Antibody variants against Tctex-1

The target is Tctex-1 from Kickxellaceae: MSAATKGSSTEKVYKHLKAAVDLAIGNGEYHHGLLPELHTNIVSYAMKKLAAMRASATKAIVTCTIVQNTGAGFHIGNATRWDESADSMVTYKFTNAALTIIVTAYLVSC

The starting antibody Fv, numbered sequentially along each chain, is: VH: QVQLVQSGAEVKKPGASVKVSCKAFGYTFTDYVIHWVRQAPGQGLEWVGWIVPNNGATRYAQKFQGRVTMTRDTSISTAYMELSRLRSDDTAVYYCARIDLAGPSYLDSWGQGTMVTVSS VL: DIQMTQSPSSVSASVGDRVTIACQASQYIFDDLNWYQQRPGKAPQLLIYAASNLYSGVPSRFSGSGSGTDFTLTINSLQPEDFATYYCQQSYTTLLTFGGGTKLEIK

Predicted structure:
């Protein structure tokens, strides 16, 4: 994947993460007992859309964090040691009054 | 064969509600998002909203928010669109169509359409 | 919302002619644009997806081009069955929007 193709691919990945959240979230209210289903749907939809991009030599990791917005605050970080020209990370953040969802896709060439 | 079969034509008075059904055949119903699109006589296509049969999630175009409700029954592979407080400018053919959850975003199969006529 | 503007609203042409239909998005949508054909009294049918890819079974006389905000559908060597209405539709968001349509009529 060339640098120019990677840039275009990154934008498509972002769009897919956003769509996965859109298709899963419903009215966007926080329901503690329904979080496992919401989480599973987001990750499943995201992974299905990423698989359709046909990057056969690329592995994907999708993480999803769902936090109720209570005012308590939280922090999430990551670190990578990889090939900057071939590997990428894309994050989509959704937030409303009730919750915050952070979905990250790591696309790694083998 | 993939097919979306819609309920028959409806004639309604202003202020009433209409519920249109869309039954899916020939594919796994929960693998696709069902979109509703309408077309007033002699006019173009207008997106109404979508429902995800897998989880029941919906989104509606702003102009229909508060008047449209989309539901589904996965046991009979059927999606529904209900439009309330009808007025004469709701007269249109209403189509259901599908988009693959996992695939490219295009409407690859359409129902035959349901004519809804609103007249006093 | 993303507005989609088609031009012209109608065109008259003869069998064998080449016709070009334009579609413009109100914001950048990359290549997330689809084209549909609607024959009178029928539901629309997909012709082209992702701006330039022919859908399965669509004749090669149809082609699409463009990216960003400006898109074109071209029909080479019109056939009698091509007289129909054509719609562009953006799929950049899950909230779909259609162009106003272009009616292609026999001259």
């Amino acid at each position: 994947m060339s640098a120019a193709t990677k840039g275009s691919s990154t934008e498509k990945v972002y769009k897919h993460l956003k769509a996965a959240v859109d298709l899963a979230i419903g009215n966007g209210e926080y329901h503690h007992g329904l979080l496992p289903e919401l989480h599973t749907n987001i990750v499943s939809y995201a992974m299905k859309k990423l698989a359709a991009m046909r990057a056969s030599a690329t592995k994907a990791i999708v993480t999803c964090t769902i936090v109720q917005n209570t005012g308590a605050g939280f922090h999430i970080g990551n670190a990578t040691r990889w090939d900057e020209s071939a590997d990428s990370m894309v994050t989509y953040k959704f937030t409303n009054a009730a919750l915050t969802i952070i979905v990250t896709a790591y696309l790694v060439s083998c | 064969q993939v097919q979306l079969v819609q309920s028959g034509a409806e004639v309604k008075k202003p202020g009433a509600s209409v519920k249109v059904s869309c039954k899916a055949f020939g594919y796994t119903f929960t693998d696709y998002v069902i979109h509703w699109v309408r077309q007033a006589p002699g006019q173009g296509l207008e997106w109404v909203g979508w429902i995800v049969p897998n989880n029941g999630a919906t989104r509606y175009a702003q102009k229909f928010q508060g008047r449209v409700t989309m539901t589904r029954d996965t046991s009979i592979s059927t999606a529904y669109m209900e439009l309330s407080r009808l007025r004469s400018d709701d007269t249109a053919v209403y189509y259901c169509a599908r988009i693959d959850l996992a695939g490219p975003s295009y409407l690859d199969s359409w129902g035959q359409g349901t004519m809804v006529t609103v007249s006093s | 919302d993303i507005q989609m503007t088609q031009s012209p609203s109608s065109v008259s042409a003869s069998v064998g002619d080449r016709v070009t239909i334009a579609c413009q998005a109100s914001q950048y949508i990359f290549d997330d644009l689809n084209w549909y054909q609607q024959r009178p009294g029928k539901a629309p049918q997909l012709l082209i997806y992702a701006a330039s890819n022919l859908y399965s079974g669509v004749p090669s006389r149809f082609s699409g081009s463009g990216s960003g905000t400006d898109f074109t559908l071209t029909i080479n060597s019109l056939q009698p069955e091509d007289f129909a209405t054509y719609y562009c539709q953006q799929s950049y968001t899950t909230l779909l929007t259609f162009g106003g349509g272009t009616k292609l009529e026999i001259k």

All structures and binding outcomes here are computed predictions, and none is an experimental measurement.

What happens when light Y92Q and T94R enter CDR-L3 of the starting design, the first reference? Light Y92 only grazes target K15, while light T94 rests against target A19.

Prediction: The candidate is strongly disfavored by the calculation, which finds no reliable placement for it. A long, charged arginine may fit poorly against the helix at target A19, but this pair does not separate the effects of its replacements.

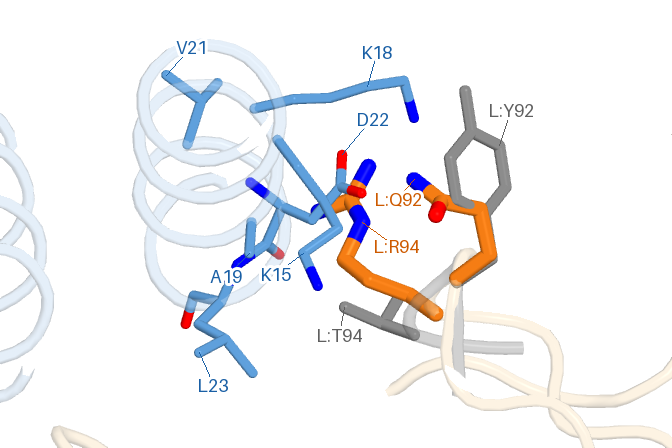
Light Y92Q and T94R are overlaid on the reference pose near target K15, A19 and D22, with old side chains gray, new ones orange and target residues blue. Here and below, any dashes link polar atoms that lie close in one sampled model; the discussion ignores those that don't recur across predictions.

How does light D31Y fare? This CDR-L1 aspartate forms a salt bridge with target K12.

Prediction: It comes out behind the reference. Tyrosine lies against target K12, and heavy R59 loses its hydrogen bond to the target G26 backbone. Contact with a neutral ring probably does not make up for the lost charge pairing.

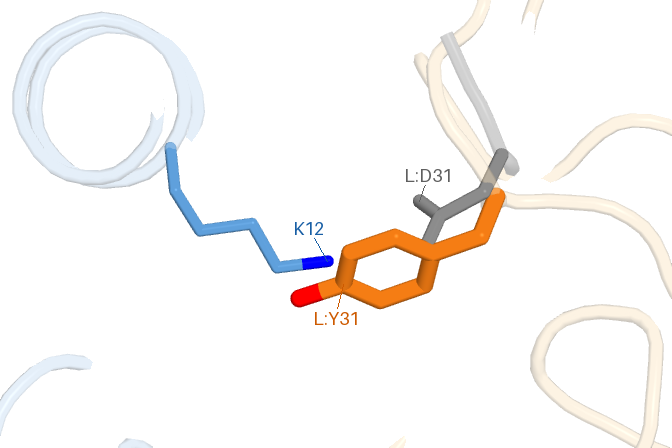
Light D31Y is shown beside target K12.

What follows from heavy N55S and A57D in CDR-H2? Heavy N55 hydrogen-bonds to target Y45 and the target L23 backbone, while heavy A57 brushes target L23 and G26.

Prediction: The pair is predicted to be deleterious. Both new residues make only faint contact, and the bonds from heavy position 55 disappear. Heavy N54 also loses its bond to target Y45, and heavy L101 leaves target L23. Serine may be too short to replace the amide, though the aspartate could share responsibility.

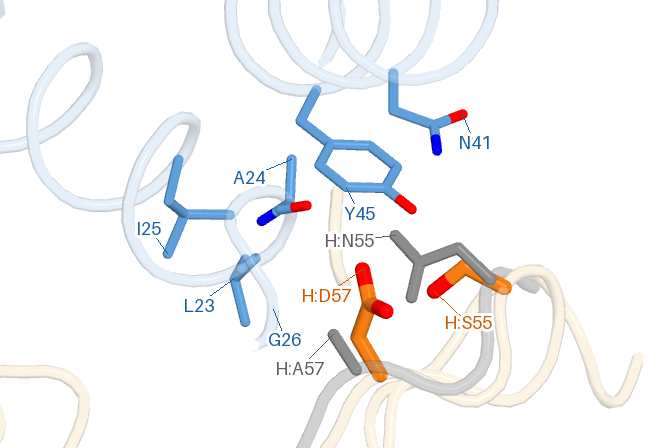
Heavy N55S and A57D appear with target L23, A24, G26, N41 and Y45.

What do heavy W50K and L101V do together? Heavy W50, in CDR-H2, covers target D22 and L23. Heavy L101, in CDR-H3, sits against target L23 and Y45, and its backbone hydrogen-bonds to target K49.

Prediction: This candidate falls far behind, with no dependable model of the complex. Both replacements reduce the nonpolar surface around target L23, which plausibly undermines the interface, but their separate costs are unknown.

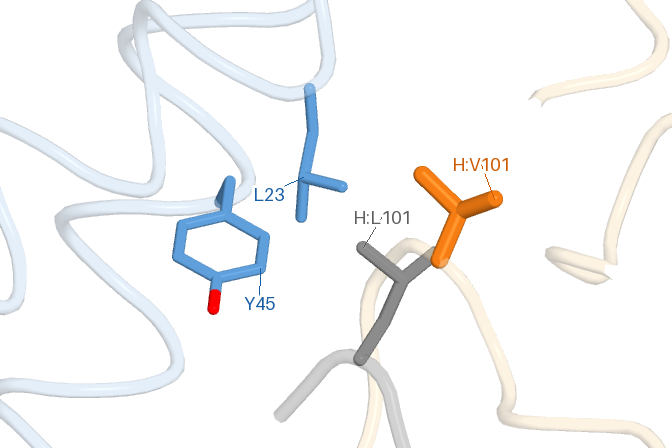
Heavy L101V is drawn with target L23 and Y45.

What is the effect of light D32K? This CDR-L1 aspartate lies alongside target K15 and makes a salt bridge with it.

Prediction: The calculation heavily disfavors it and settles on no convincing pose. The likely cause is repulsion, since the new lysine would face a helix carrying target K12 and K15.

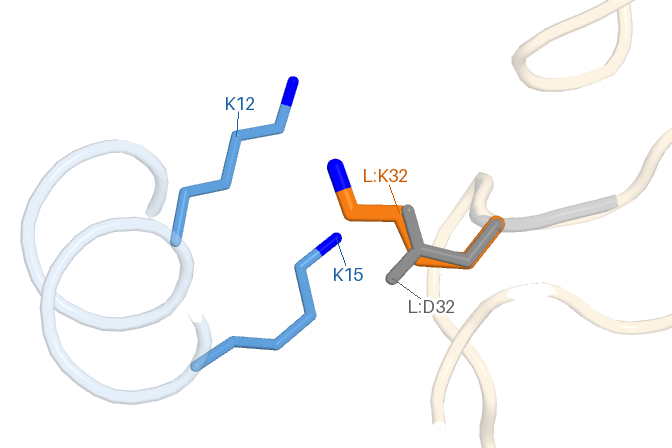
Light D32K is laid onto the reference pose near target K12 and K15.

How does heavy A57L compare with the reference? The CDR-H2 alanine makes only glancing contact with target L23 and G26.

Prediction: It comes out far behind. Leucine does press against target A24 and G26, but heavy L101 loses its contact with target L23. Extra bulk where the target helix gives way to a loop may disturb the fit nearby.

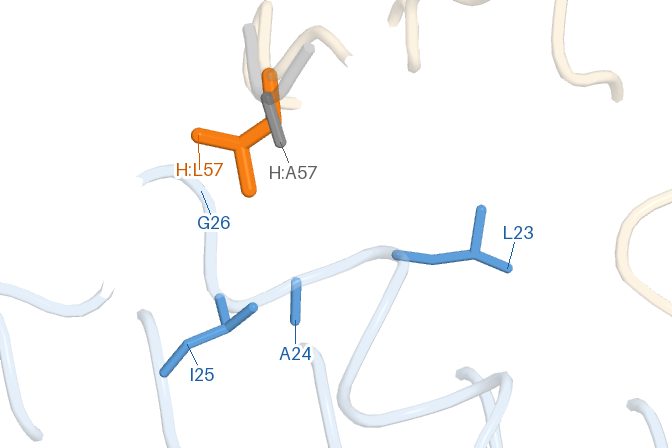
Heavy A57L is shown with target L23, A24, I25 and G26.

And heavy V52S? This CDR-H2 valine nestles against target L23.

Prediction: The replacement is disfavored. Serine only skims target L23 and Y45, heavy N55 trades its bond to target Y45 for one to the target A24 backbone, and light D32 sits less snugly against target K15. A small polar side chain is probably a poorer partner for leucine than valine is.

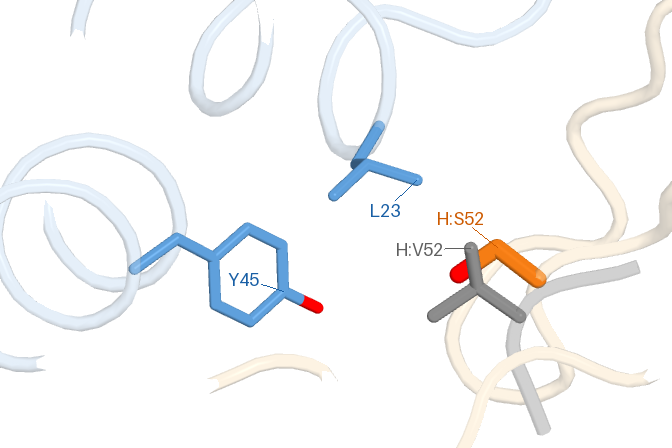
Heavy V52S appears beside target L23 and Y45.

What about heavy A57E, at the alanine that lightly touches target L23 and G26?

Prediction: It is predicted to be highly deleterious, and no trustworthy pose emerges. Together with the leucine and aspartate candidates, this suggests little tolerance here for side chains larger than alanine, whether charged or nonpolar.

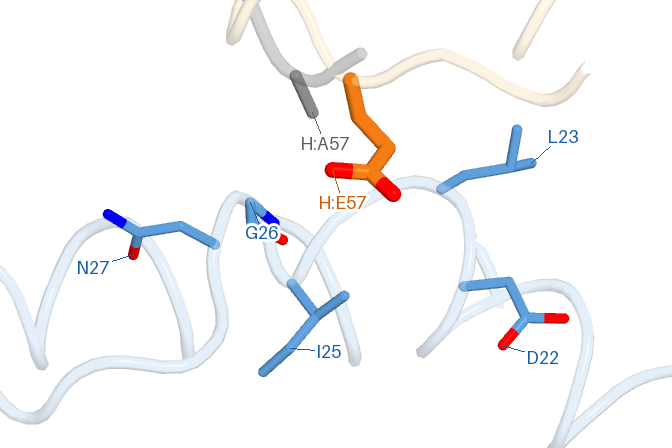
Heavy A57E is drawn near target D22, L23, G26 and N27.

What does heavy A102E do? This CDR-H3 alanine leans on target K48.

Prediction: The candidate comes out ahead and becomes the reference. Glutamate keeps the contact with target K48 and hydrogen-bonds to target S44. The pose shifts: heavy N55 and A57 settle against target G26, and heavy N55 bonds to the target A24 backbone. Heavy N54 and N55 give up their bonds to target Y45, as does heavy R59 to target G26. An acid may suit the positive surroundings of target K48 and K49, although it forms no modelled salt bridge.

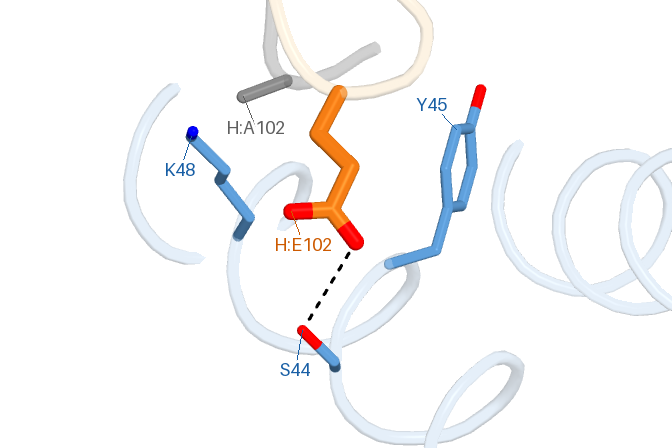
Heavy A102E is shown with target S44, Y45 and K48.

With heavy E102 carried forward, how do heavy R59P and light D32L fare? Heavy R59, in CDR-H2, now lies against target D22 in a salt bridge, close to the like charge of target K18. Light D32 pairs with target K12.

Prediction: The pair is strongly disfavored, and the antibody cannot be placed with confidence. Neither new residue can form a salt bridge, and proline may also distort the backbone. Either replacement, or both, could be responsible.

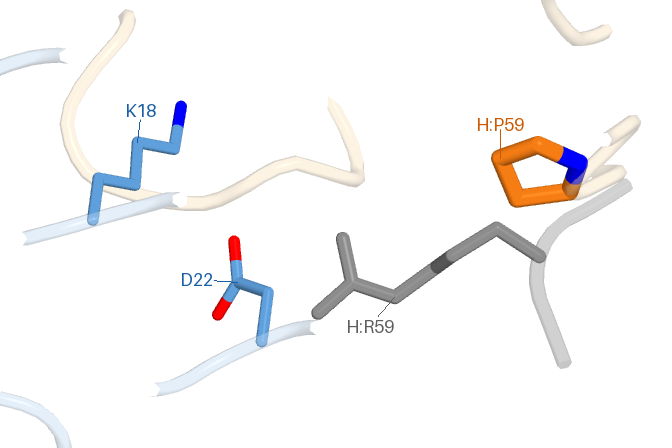
Heavy R59P appears near target K18 and D22.

What comes of heavy L101H with light Y92R? In the reference, heavy L101 rests on target L23 and light Y92 on target K15.

Prediction: The candidate lands far behind, without a credible bound arrangement. Histidine may be too polar for target L23, and arginine brings positive charge toward the target's lysines, but neither explanation is tested alone.

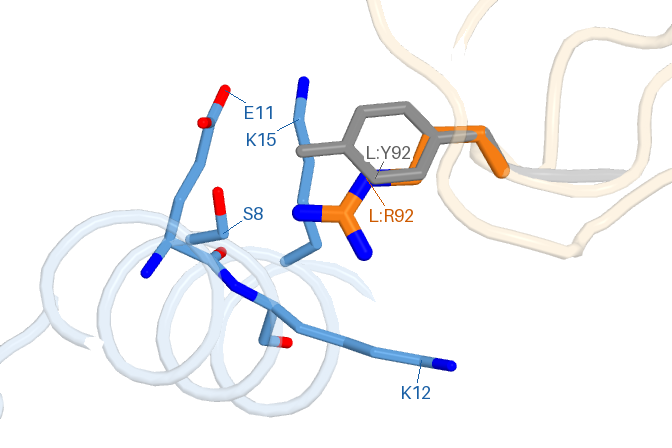
Light Y92R is overlaid on the reference pose with target S8, E11, K12 and K15.

How does light T94R behave on its own? The threonine now has only marginal contact with target A19.

Prediction: It is predicted to be severely deleterious, leaving the pose unresolved. There is probably too little room for arginine against this helix. This replacement could therefore account for the first candidate's outcome, although that does not show light Y92Q to be harmless.

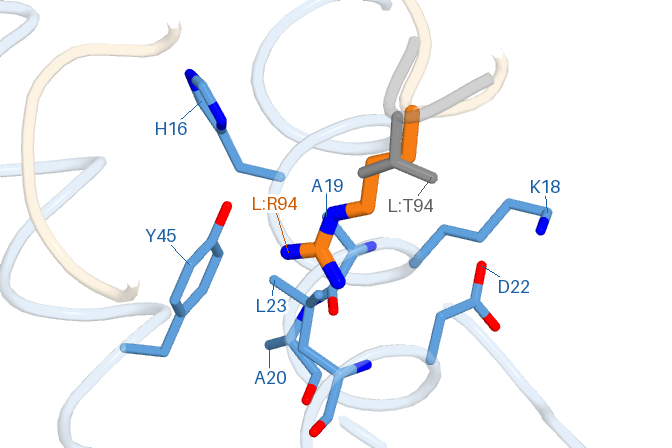
Light T94R is laid onto the reference pose near target H16, K18, A19, D22 and L23.

What happens with heavy S105D and light F30I? Heavy S105, in CDR-H3, has no consistent target contact, while light F30, in CDR-L1, lies against target S8 and K12.

Prediction: The calculation favors this candidate, and both replacements join the reference. Heavy D105 forms salt bridges with target K15 and K49, and light I30 fits against target E11 and K12. The pose shifts again, restoring the bonds from heavy N54 and N55 to target Y45, while heavy N55 and A57 loosen their hold around target A24 and G26. The new charge pairing is an appealing explanation, but its share cannot be separated from that of the isoleucine.

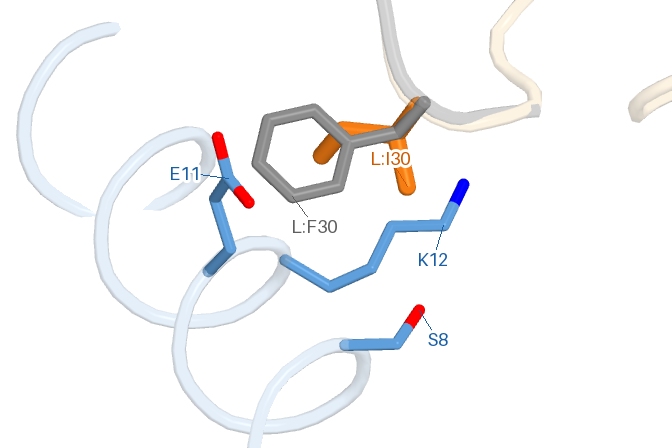
Light F30I is shown with target S8, E11 and K12, with the old binder laid onto the new pose.

Where does light Y92K stand against this reference? The tyrosine just grazes target K15.

Prediction: It is predicted to be neutral and is not kept. Lysine touches target K15 just as faintly, which may explain the tolerance. Elsewhere, heavy T58 gains a backbone bond with target N27, heavy R59 rests on target G26 and light T94 bonds to target D22, without evident benefit.

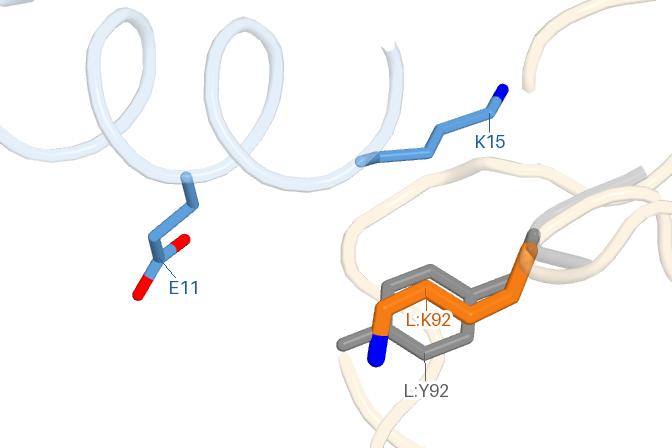
Light Y92K is drawn with target E11 and K15.

What about heavy R59K? Here the arginine hydrogen-bonds to the target G26 backbone.

Prediction: The candidate comes out about level, so the reference stands. Lysine lies against target G26 and forms a salt bridge with target D22. Heavy W50 reaches target G26, and the previous candidate's bonds from heavy T58 and light T94 reappear. The new interactions seem to roughly balance the lost bond.

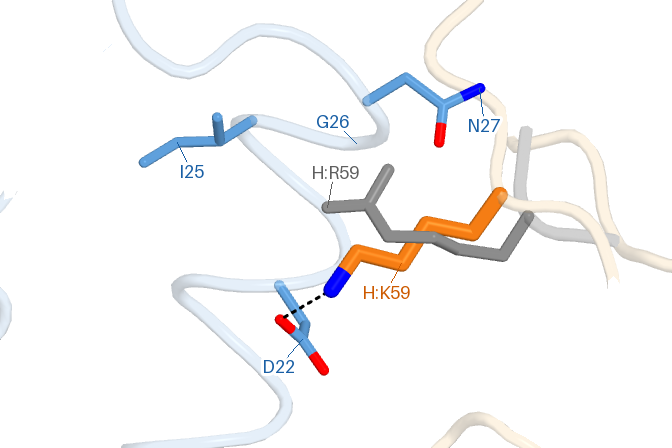
Heavy R59K appears with target D22, I25, G26 and N27.

How do heavy R59H and G103F compare? Heavy R59 bonds to the target G26 backbone, and heavy G103, in CDR-H3, skims target K49 and A52.

Prediction: The pair comes out behind. Histidine contacts and hydrogen-bonds to target N27, while phenylalanine hardly reaches target A52. Heavy N54 loses its packing against target Y45, and heavy D100 its backbone bond to target K49. Removing glycine may reshape CDR-H3, though the histidine could also contribute.

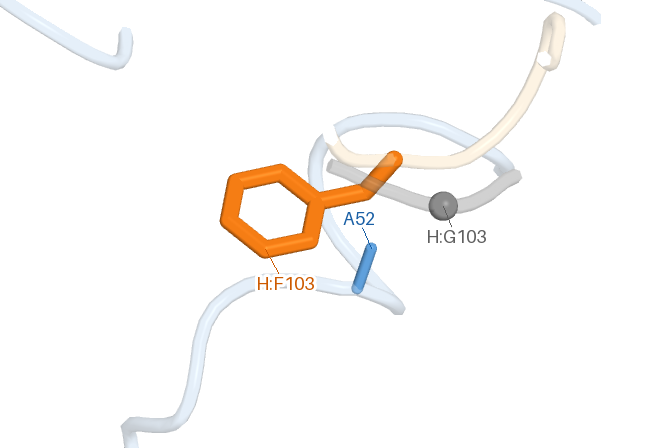
Heavy G103F is shown beside target A52.

What does light D32L do alone? The aspartate now forms salt bridges with target K12 and K15 and lies along the latter.

Prediction: The calculation shows no clear preference, and the aspartate stays. Leucine keeps the contact with target K15 without the salt bridges, perhaps tolerably because heavy D105 also pairs with that lysine. This casts suspicion on heavy R59P in the earlier pair, although that candidate had a different reference.

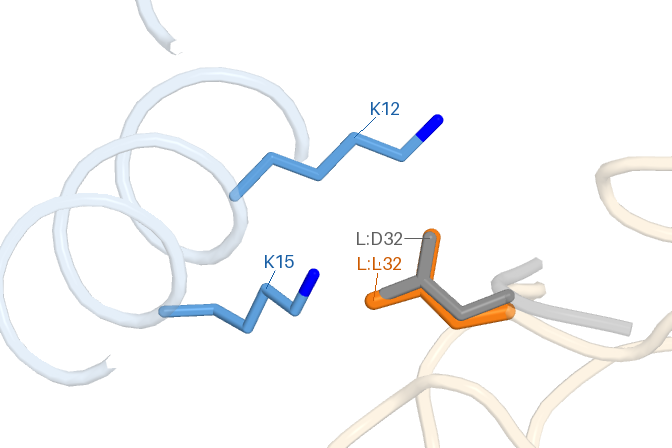
Light D32L is drawn near target K12 and K15.

The best design overall carries heavy A102E, heavy S105D and light F30I, and comes out far ahead of the start in the prediction, with a confidently modelled interface: VH: QVQLVQSGAEVKKPGASVKVSCKAFGYTFTDYVIHWVRQAPGQGLEWVGWIVPNNGATRYAQKFQGRVTMTRDTSISTAYMELSRLRSDDTAVYYCARIDLEGPDYLDSWGQGTMVTVSS VL: DIQMTQSPSSVSASVGDRVTIACQASQYIIDDLNWYQQRPGKAPQLLIYAASNLYSGVPSRFSGSGSGTDFTLTINSLQPEDFATYYCQQSYTTLLTFGGGTKLEIK

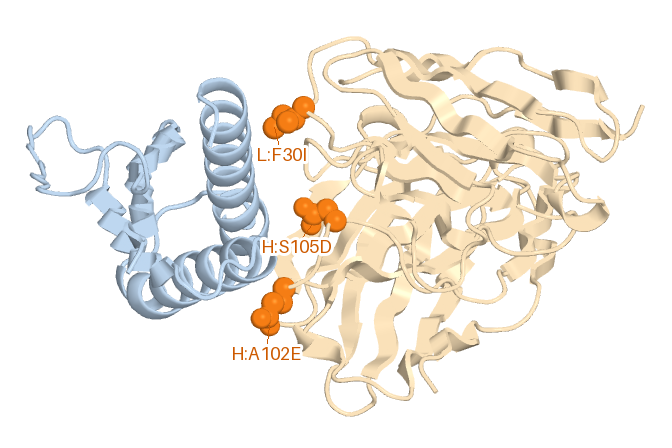
The whole final complex shows the target in pale blue, the binder in pale orange and the side chains that differ from the start as orange spheres.

What, then, does Tctex-1 want from a binder? The predictions favor nonpolar cover for target L23 and Y45, supplied by heavy V33, W50, V52 and L101, with amides at heavy 54 and 55 for hydrogen bonds. They also favor acids facing the helical lysines: light D31 at target K12, heavy E102 beside target K48, and heavy D105 between target K15 and K49, the last assessed only alongside light I30. In that setting, leucine at light 32 and lysine at light 92 or heavy 59 are each tolerated.

The predictions argue against lysine at light 32, larger side chains at heavy 57 and arginine at light 94, and against giving up the acid at light 31 or the nonpolar contact at heavy 52. Proline at heavy 59 and bulk at heavy 103 are also suspect, though only on the evidence of paired replacements.